Researcher: The target is lipoate--protein ligase from Chloroflexota: MKTATLTRKIPGGKLVRLDLTYSDHIESAKITGDFFLHPEDTLEALVAVIQGTALPINPTALTAKLEQVLADNNAQLIGASPADLVAILQEALT

The starting nanobody, numbered sequentially along its chain, is: QVQLVESGGGLVQAGGSLRLSCAASGSSISLYKIGWYRQAPGKQRELVAAIFTDGGIYYADSVKGRFTLSRDNAKNTVYLQMNSLKPEDTAVYYCNVKGSRSYWGQGTQVTVSS

This is the structural model for those sequences.
Amino acid sequence: MKTATLTRKIPGGKLVRLDLTYSDHIESAKITGDFFLHPEDTLEALVAVIQGTALPINPTALTAKLEQVLADNNAQLIGASPADLVAILQEALT
Amino acid sequence: QVQLVESGGGLVQAGGSLRLSCAASGSSISLYKIGWYRQAPGKQRELVAAIFTDGGIYYADSVKGRFTLSRDNAKNTVYLQMNSLKPEDTAVYYCNVKGSRSYWGQGTQVTVSS
């Protein structure tokens, strides 16, 4: 069981922090930062997709899943994008 | 710890203006992300304007150019100037501050008649 914490300023966006525990898959994930997400409970749905993802991640597939979560929840995510989150995840896991 | 009181709502004709205020107590608003949300009957609450902790401001496309968000740190108050109001702007408007917890005001009703 490994841990990773990474904070990045999104170019053209806001600060995002990821806190991860992982093994051959992502065990737990926490996403915080200066972005807005509404409805706020959409964050739990995004985290649920990230948790359980096998390593190494497929960035394109994971991005598409996160985009679908936003669409399914009619969600507004401002200051970051699913692609941004996946890029930070991939960096934290390497 | 943070208490928020919205005011300034009311009934206004289409094309009119209203200024909403959100007075905060218990902590300085300069420390938080601050948003104005609205909820029309039977609809999901939506973010219409926000100030980020870095001072950046967001407006939803439906209100850009008509609404102006501002902050007076000395009065610990956030304002939403709403111009060129339309019937579809009719909603309860909520002020929100986000820190380690999310704090909400009670809401203020805005009704725009045609």

Modeller: Every structure and binding outcome here is a computer prediction, not a measurement.

Researcher: Would one anticipate weaker binding with arginine in place of binder Lys33 and alanine in place of Gly35?

Modeller: Lys33 hydrogen-bonds to the backbone of target Gly33 and Phe35 and rests against Asp34 and Phe36; binder Gly35 grazes that Phe36. Yes, weaker binding is anticipated, so the starting design remains the baseline. No reliable pose emerges to show why.

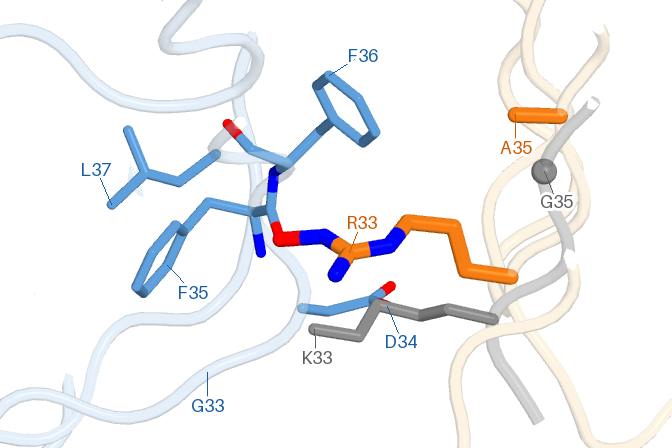
Binder Arg33 and Ala35 near target Gly33 through Leu37, with old side chains gray, new ones orange and target residues blue. Dashes in these pictures mark polar contacts in a single prediction; the text counts only contacts that most of the models share.

Researcher: Where does the binder land with asparagine in place of Lys33, tryptophan in place of Gly35 and leucine in place of Lys98?

Modeller: All three touch target Phe36, and Lys98 forms a salt bridge with target Glu40. Predicted binding lands below the baseline. The pose is uncertain, but removing two positive charges near acidic residues may be costly.

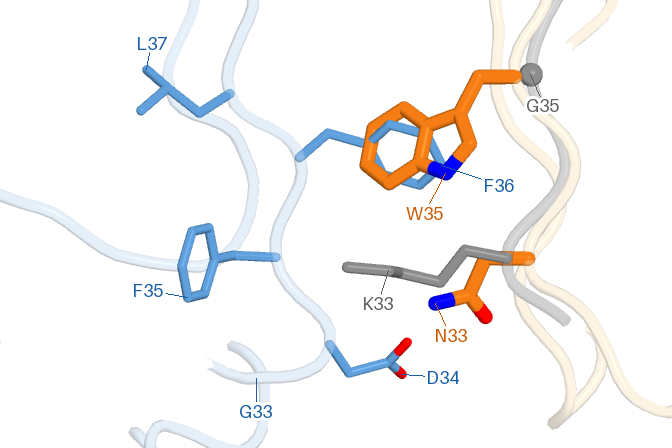
Binder Asn33 and Trp35, overlaid on the earlier pose, near target Gly33 through Leu37.

Researcher: Does histidine in place of binder Lys33, with isoleucine in place of Phe52, hurt or help?

Modeller: Phe52 lies against target Lys14, Ile78 and Asp34 through Phe36, a stretch Lys33 also grips. The pair is predicted to hurt greatly. No dependable pose results; shorter side chains might cover this patch poorly.

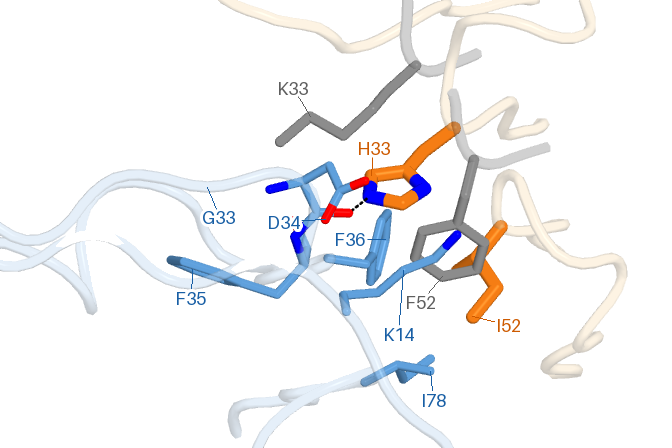
Binder His33 and Ile52 near target Lys14, Asp34, Phe36 and Ile78.

Researcher: Characterise tryptophan in place of binder Phe52, with glycine in place of Arg101.

Modeller: Phe52 covers that same patch, while Arg101 has no steady contact. Predicted binding improves, making this the baseline. Trp52 keeps most of the packing and hydrogen-bonds to the backbone of target Asp34. That aspartate gains a salt bridge with binder Lys33 but loses binder Thr53. Gly101 makes no lasting contact, so tryptophan's ring NH plausibly helps, though neither edit is isolated.

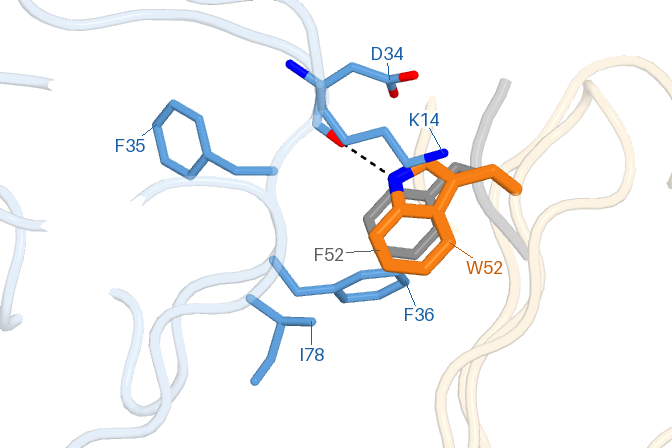
Tryptophan in place of binder Phe52, near target Lys14, Asp34, Phe36 and Ile78.

Researcher: This step puts threonine in place of binder Gly35, glutamate in place of Asp54 and glycine in place of Ser102. Would skipping it mean missing a better binder?

Modeller: Asp54 pairs with target Lys14; Gly35 and Ser102 brush target Phe36 and Glu40, respectively. No, predicted binding declines sharply. Without a trustworthy pose, the cause is unclear.

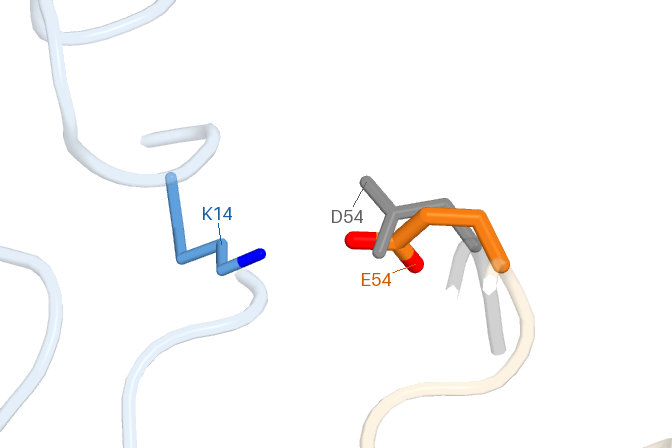
Glutamate in place of binder Asp54, overlaid on the earlier pose, near target Lys14.

Researcher: Does binding go down with valine in place of binder Ile34, lysine in place of Gly35 and leucine in place of Ala50?

Modeller: Ala50 sits against target Phe36, which the other two skim. Yes, predicted binding goes down. Lys35 and Leu50 both meet that ring, but binder Lys33 loses it, and binder Tyr37 and Arg45 each lose a contact with target His38. Added bulk may push the surfaces apart.

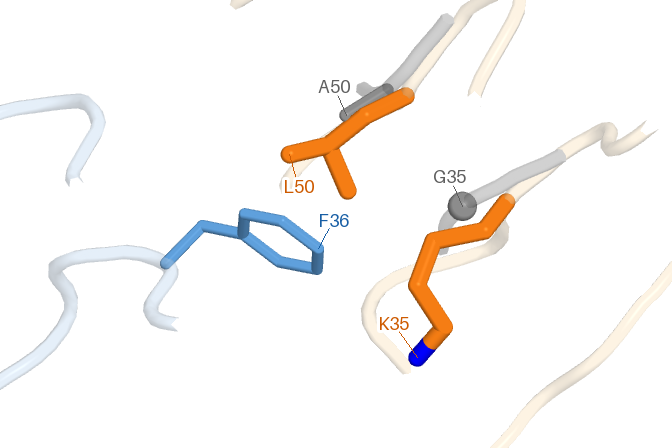
Binder Leu50 and Lys35 beside target Phe36.

Researcher: Would one anticipate weaker binding with valine in place of binder Lys33 and phenylalanine in place of Tyr58?

Modeller: Lys33 holds target Asp34 through Phe36, and Tyr58 leans on target Ile78. Yes, much weaker binding is anticipated. The pose is unresolved, but valine cannot supply lysine's salt bridge or side-chain hydrogen bonds, which may matter.

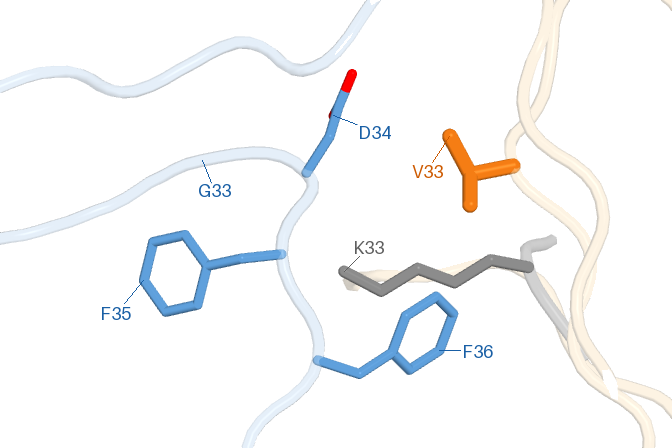
Valine in place of binder Lys33, near target Gly33 through Phe36.

Researcher: Where does glutamate in place of binder Asp54, with histidine in place of Lys98, land?

Modeller: Asp54 pairs with target Lys14; Lys98 pairs with target Glu40 and touches Phe36. Predicted binding lands far above the baseline, and both edits carry forward. Glu54 keeps its salt bridge, despite nearing the like-charged target Asp34. His98 nestles against target Phe36 and Glu40 and hydrogen-bonds to the Leu37 backbone. Binder Gly99 gains a backbone hydrogen bond to target Glu40, and binder Trp104 meets target His38. This closer fit may outweigh the lost salt bridge.

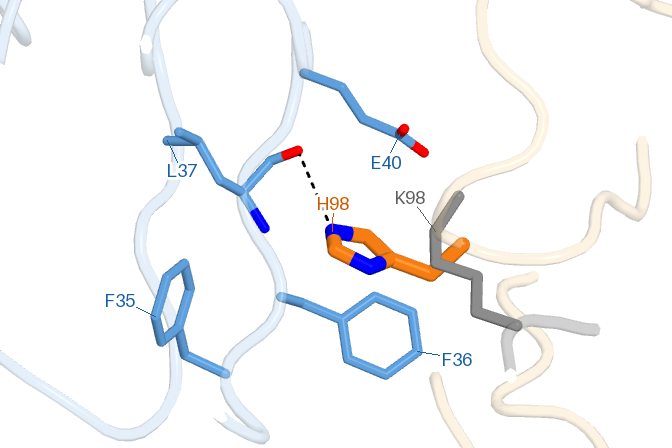
Histidine in place of binder Lys98, near target Phe36, Leu37 and Glu40.

Researcher: Say whether alanine in place of binder Gly35, with aspartate in place of Ala50, hurts or helps.

Modeller: Both positions touch target Phe36, Gly35 only faintly. The edits are predicted to hurt badly. The pose changes, and neither new residue keeps a steady contact. A charge beside that nonpolar ring is probably unfavorable.

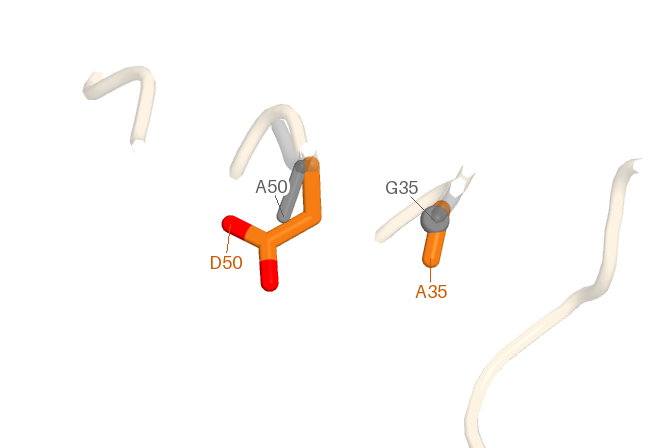
Binder Asp50 and Ala35, with the old binder overlaid on the new pose.

Researcher: Characterise glycine in place of binder Glu54, arginine in place of Tyr58 and asparagine in place of Ser100.

Modeller: Glu54 pairs with target Lys14, Tyr58 covers target Ile78, and Ser100 grazes target Glu40. Predicted binding is severely impaired. No clear pose forms; giving up both an acid and an aromatic ring could be responsible.

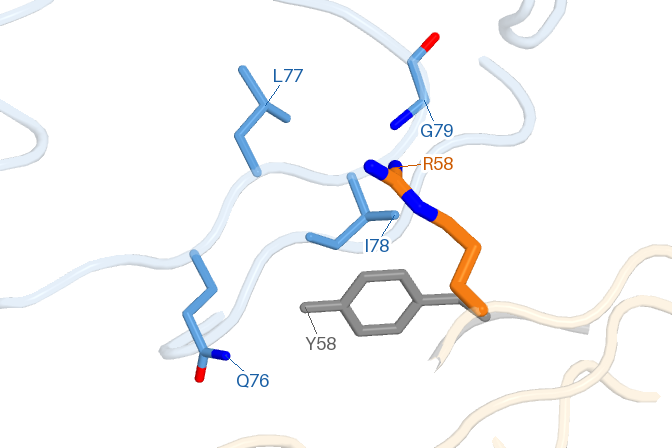
Arginine in place of binder Tyr58, overlaid on the earlier pose, near target Gln76 through Gly79.

Researcher: Would skipping proline in place of binder Ile34, with arginine in place of Gly101, mean missing a better binder?

Modeller: Ile34 only brushes target Phe36, as Gly101 does target Glu40. No, predicted binding falls steeply. Neither replacement makes steady contact. Binder Thr53 and Ser102 gain hydrogen bonds, but Arg45, Trp52 and His98 lose theirs. Proline may distort the backbone beside binder Lys33.

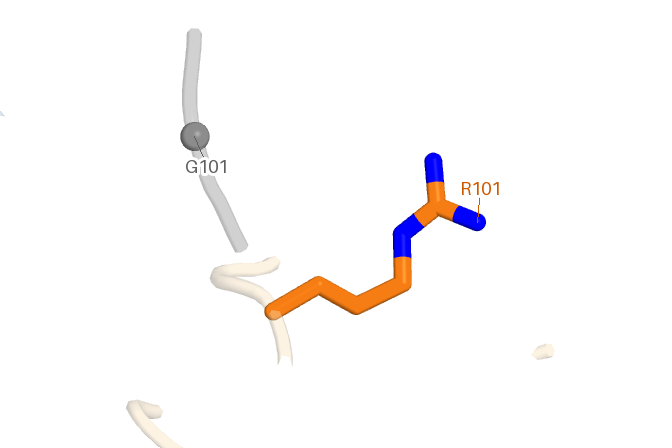
Arginine in place of binder Gly101, with the old binder overlaid on the new pose.

Researcher: Does binding go down with serine in place of binder Lys33 and leucine in place of Ala50?

Modeller: Both contact target Phe36, and Lys33 also bonds to target Asp34 and Phe35. Yes, predicted binding drops a long way. With no settled pose, I can only suggest that serine is too short or leucine too bulky.

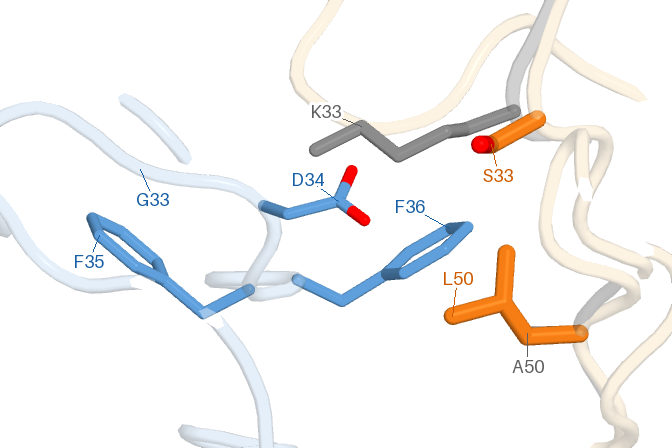
Binder Ser33 and Leu50, overlaid on the earlier pose, near target Gly33 through Phe36.

Researcher: Would one anticipate weaker binding with threonine in place of binder Ala50, glutamine in place of Tyr58 and glycine in place of Ser100?

Modeller: These touch target Phe36, Ile78 and, lightly, Glu40, respectively. Yes, far weaker binding is anticipated. The placement is unreliable, but polar replacements may suit the two nonpolar partners poorly.

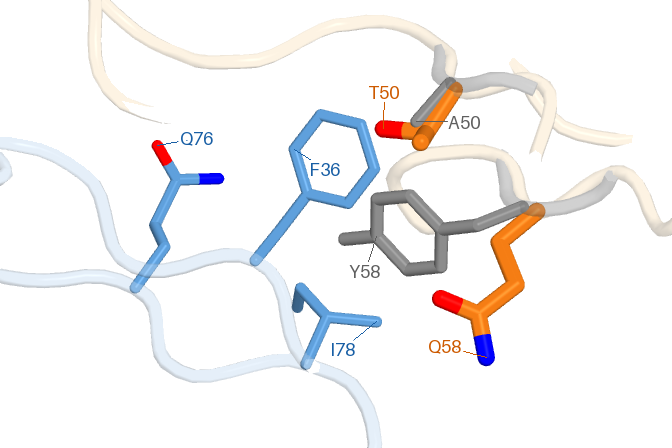
Binder Gln58 and Thr50, overlaid on the earlier pose, near target Phe36, Gln76 and Ile78.

Researcher: Where does the binder land with serine in place of both Leu31 and Gly56, and tryptophan in place of Tyr58?

Modeller: Only Tyr58 has a steady partner, target Ile78. Predicted binding lands above the baseline, so all three edits carry forward. Trp58 stays against that isoleucine, Ser56 hydrogen-bonds to target Lys14, and Ser31 has no lasting contact. The broader ring, the added bond or both may contribute.

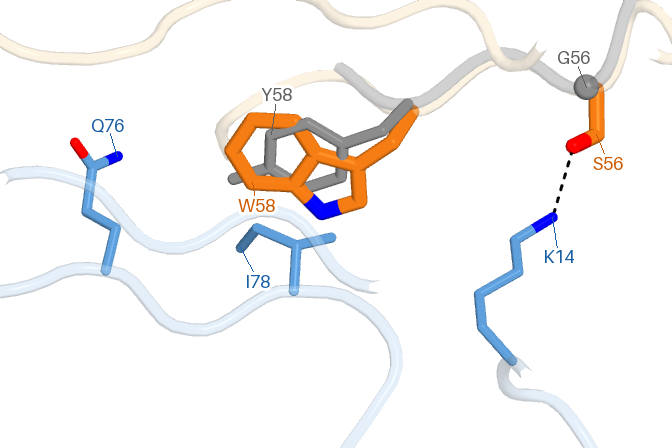
Binder Trp58 and Ser56 near target Lys14, Gln76 and Ile78.

Researcher: Does leucine in place of binder Trp52, with lysine in place of Glu54, hurt or help?

Modeller: Trp52 spans target Lys14, Asp34, Phe36 and Ile78, and Glu54 pairs with that lysine. The edits are predicted to hurt greatly. Leu52 retains only target Lys14 and Phe36, Lys54 merely skims target Asp34, and binder Lys33 loses its salt bridge. Reduced coverage and charge reversal are both plausible causes.

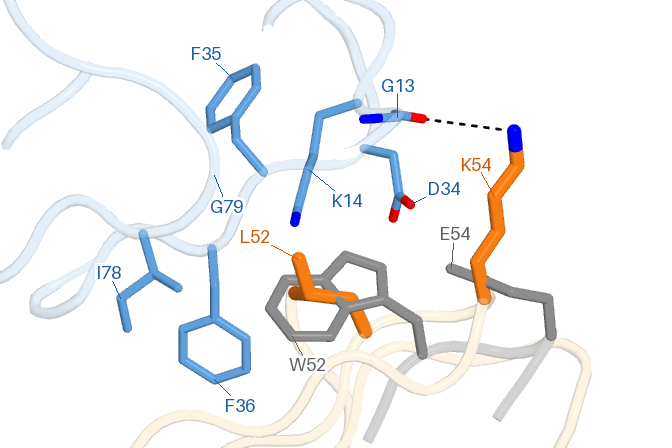
Binder Leu52 and Lys54 near target Lys14, Asp34, Phe36 and Ile78.

Researcher: Characterise serine in place of binder Lys33, with phenylalanine in place of His98.

Modeller: Both touch target Phe36; Lys33 bonds to target Asp34 and Phe35, and His98 to target Leu37. Predicted binding is heavily impaired. Both replacements still meet target Phe36, and Phe98 adds target Phe35, but those polar bonds vanish. Packing alone apparently cannot compensate.

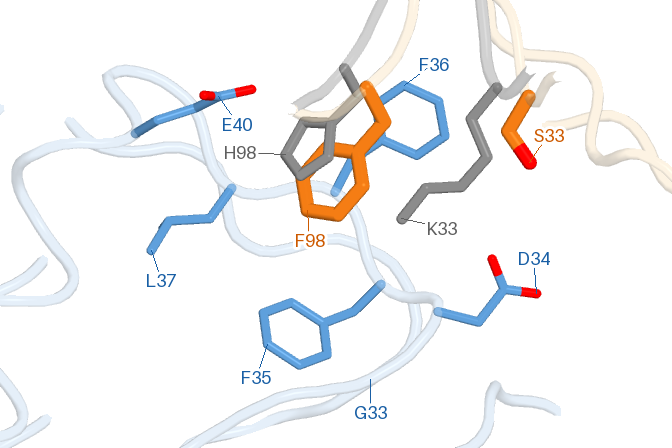
Binder Phe98 and Ser33 near target Gly33 through Leu37 and Glu40.

Researcher: Would skipping leucine in place of binder Ile51, with aspartate in place of Glu54, mean missing a better binder?

Modeller: Ile51 grazes target Phe36, and Glu54 pairs with target Lys14. No, predicted binding is about the same, and the baseline stays. Both replacements touch those partners only faintly. This suggests that the salt bridge is dispensable, and hints that His98 mattered more in the earlier gain.

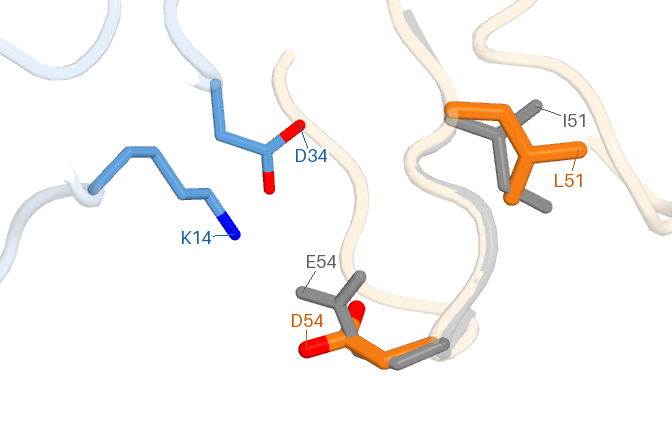
Binder Asp54 and Leu51 with target Lys14 and Asp34.

Researcher: Which design is best overall?

Modeller: The one carrying Ser31, Trp52, Glu54, Ser56, Trp58, His98 and Gly101, predicted to bind far better than the start: QVQLVESGGGLVQAGGSLRLSCAASGSSISSYKIGWYRQAPGKQRELVAAIWTEGSIWYADSVKGRFTLSRDNAKNTVYLQMNSLKPEDTAVYYCNVHGSGSYWGQGTQVTVSS

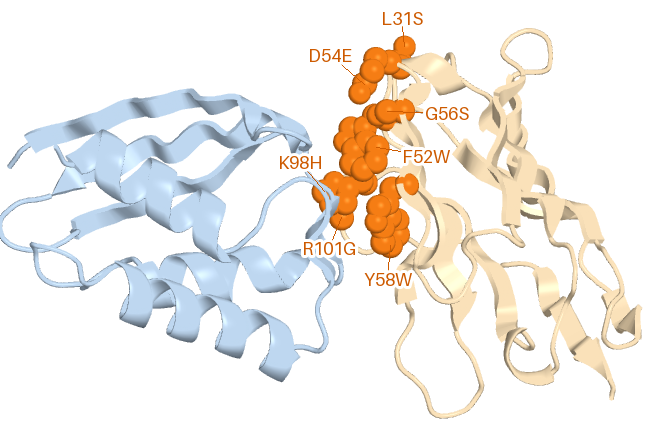
The final complex, with the target pale blue, the binder pale orange and changed side chains as orange spheres.

Researcher: What does this target want from a binder?

Modeller: The predictions favor packing around target Phe36, combined with hydrogen bonds to the neighboring backbone. On the binder, that means lysine at 33 for target Asp34 and Phe35, tryptophan at 52 for target Asp34 and its surroundings, and histidine at 98 for target Leu37 and Glu40. They also favor a broad aromatic at binder 58 against target Ile78, and an acid at 54 with serine at 56 near target Lys14. Binder Tyr37, Arg45 and Trp104 support target His38.

They disfavor replacing binder Lys33, adding bulk or charge at Gly35 and Ala50, removing the rings at 52 and 58, and putting proline at 34. Because every step combines edits, each single-position preference remains an inference.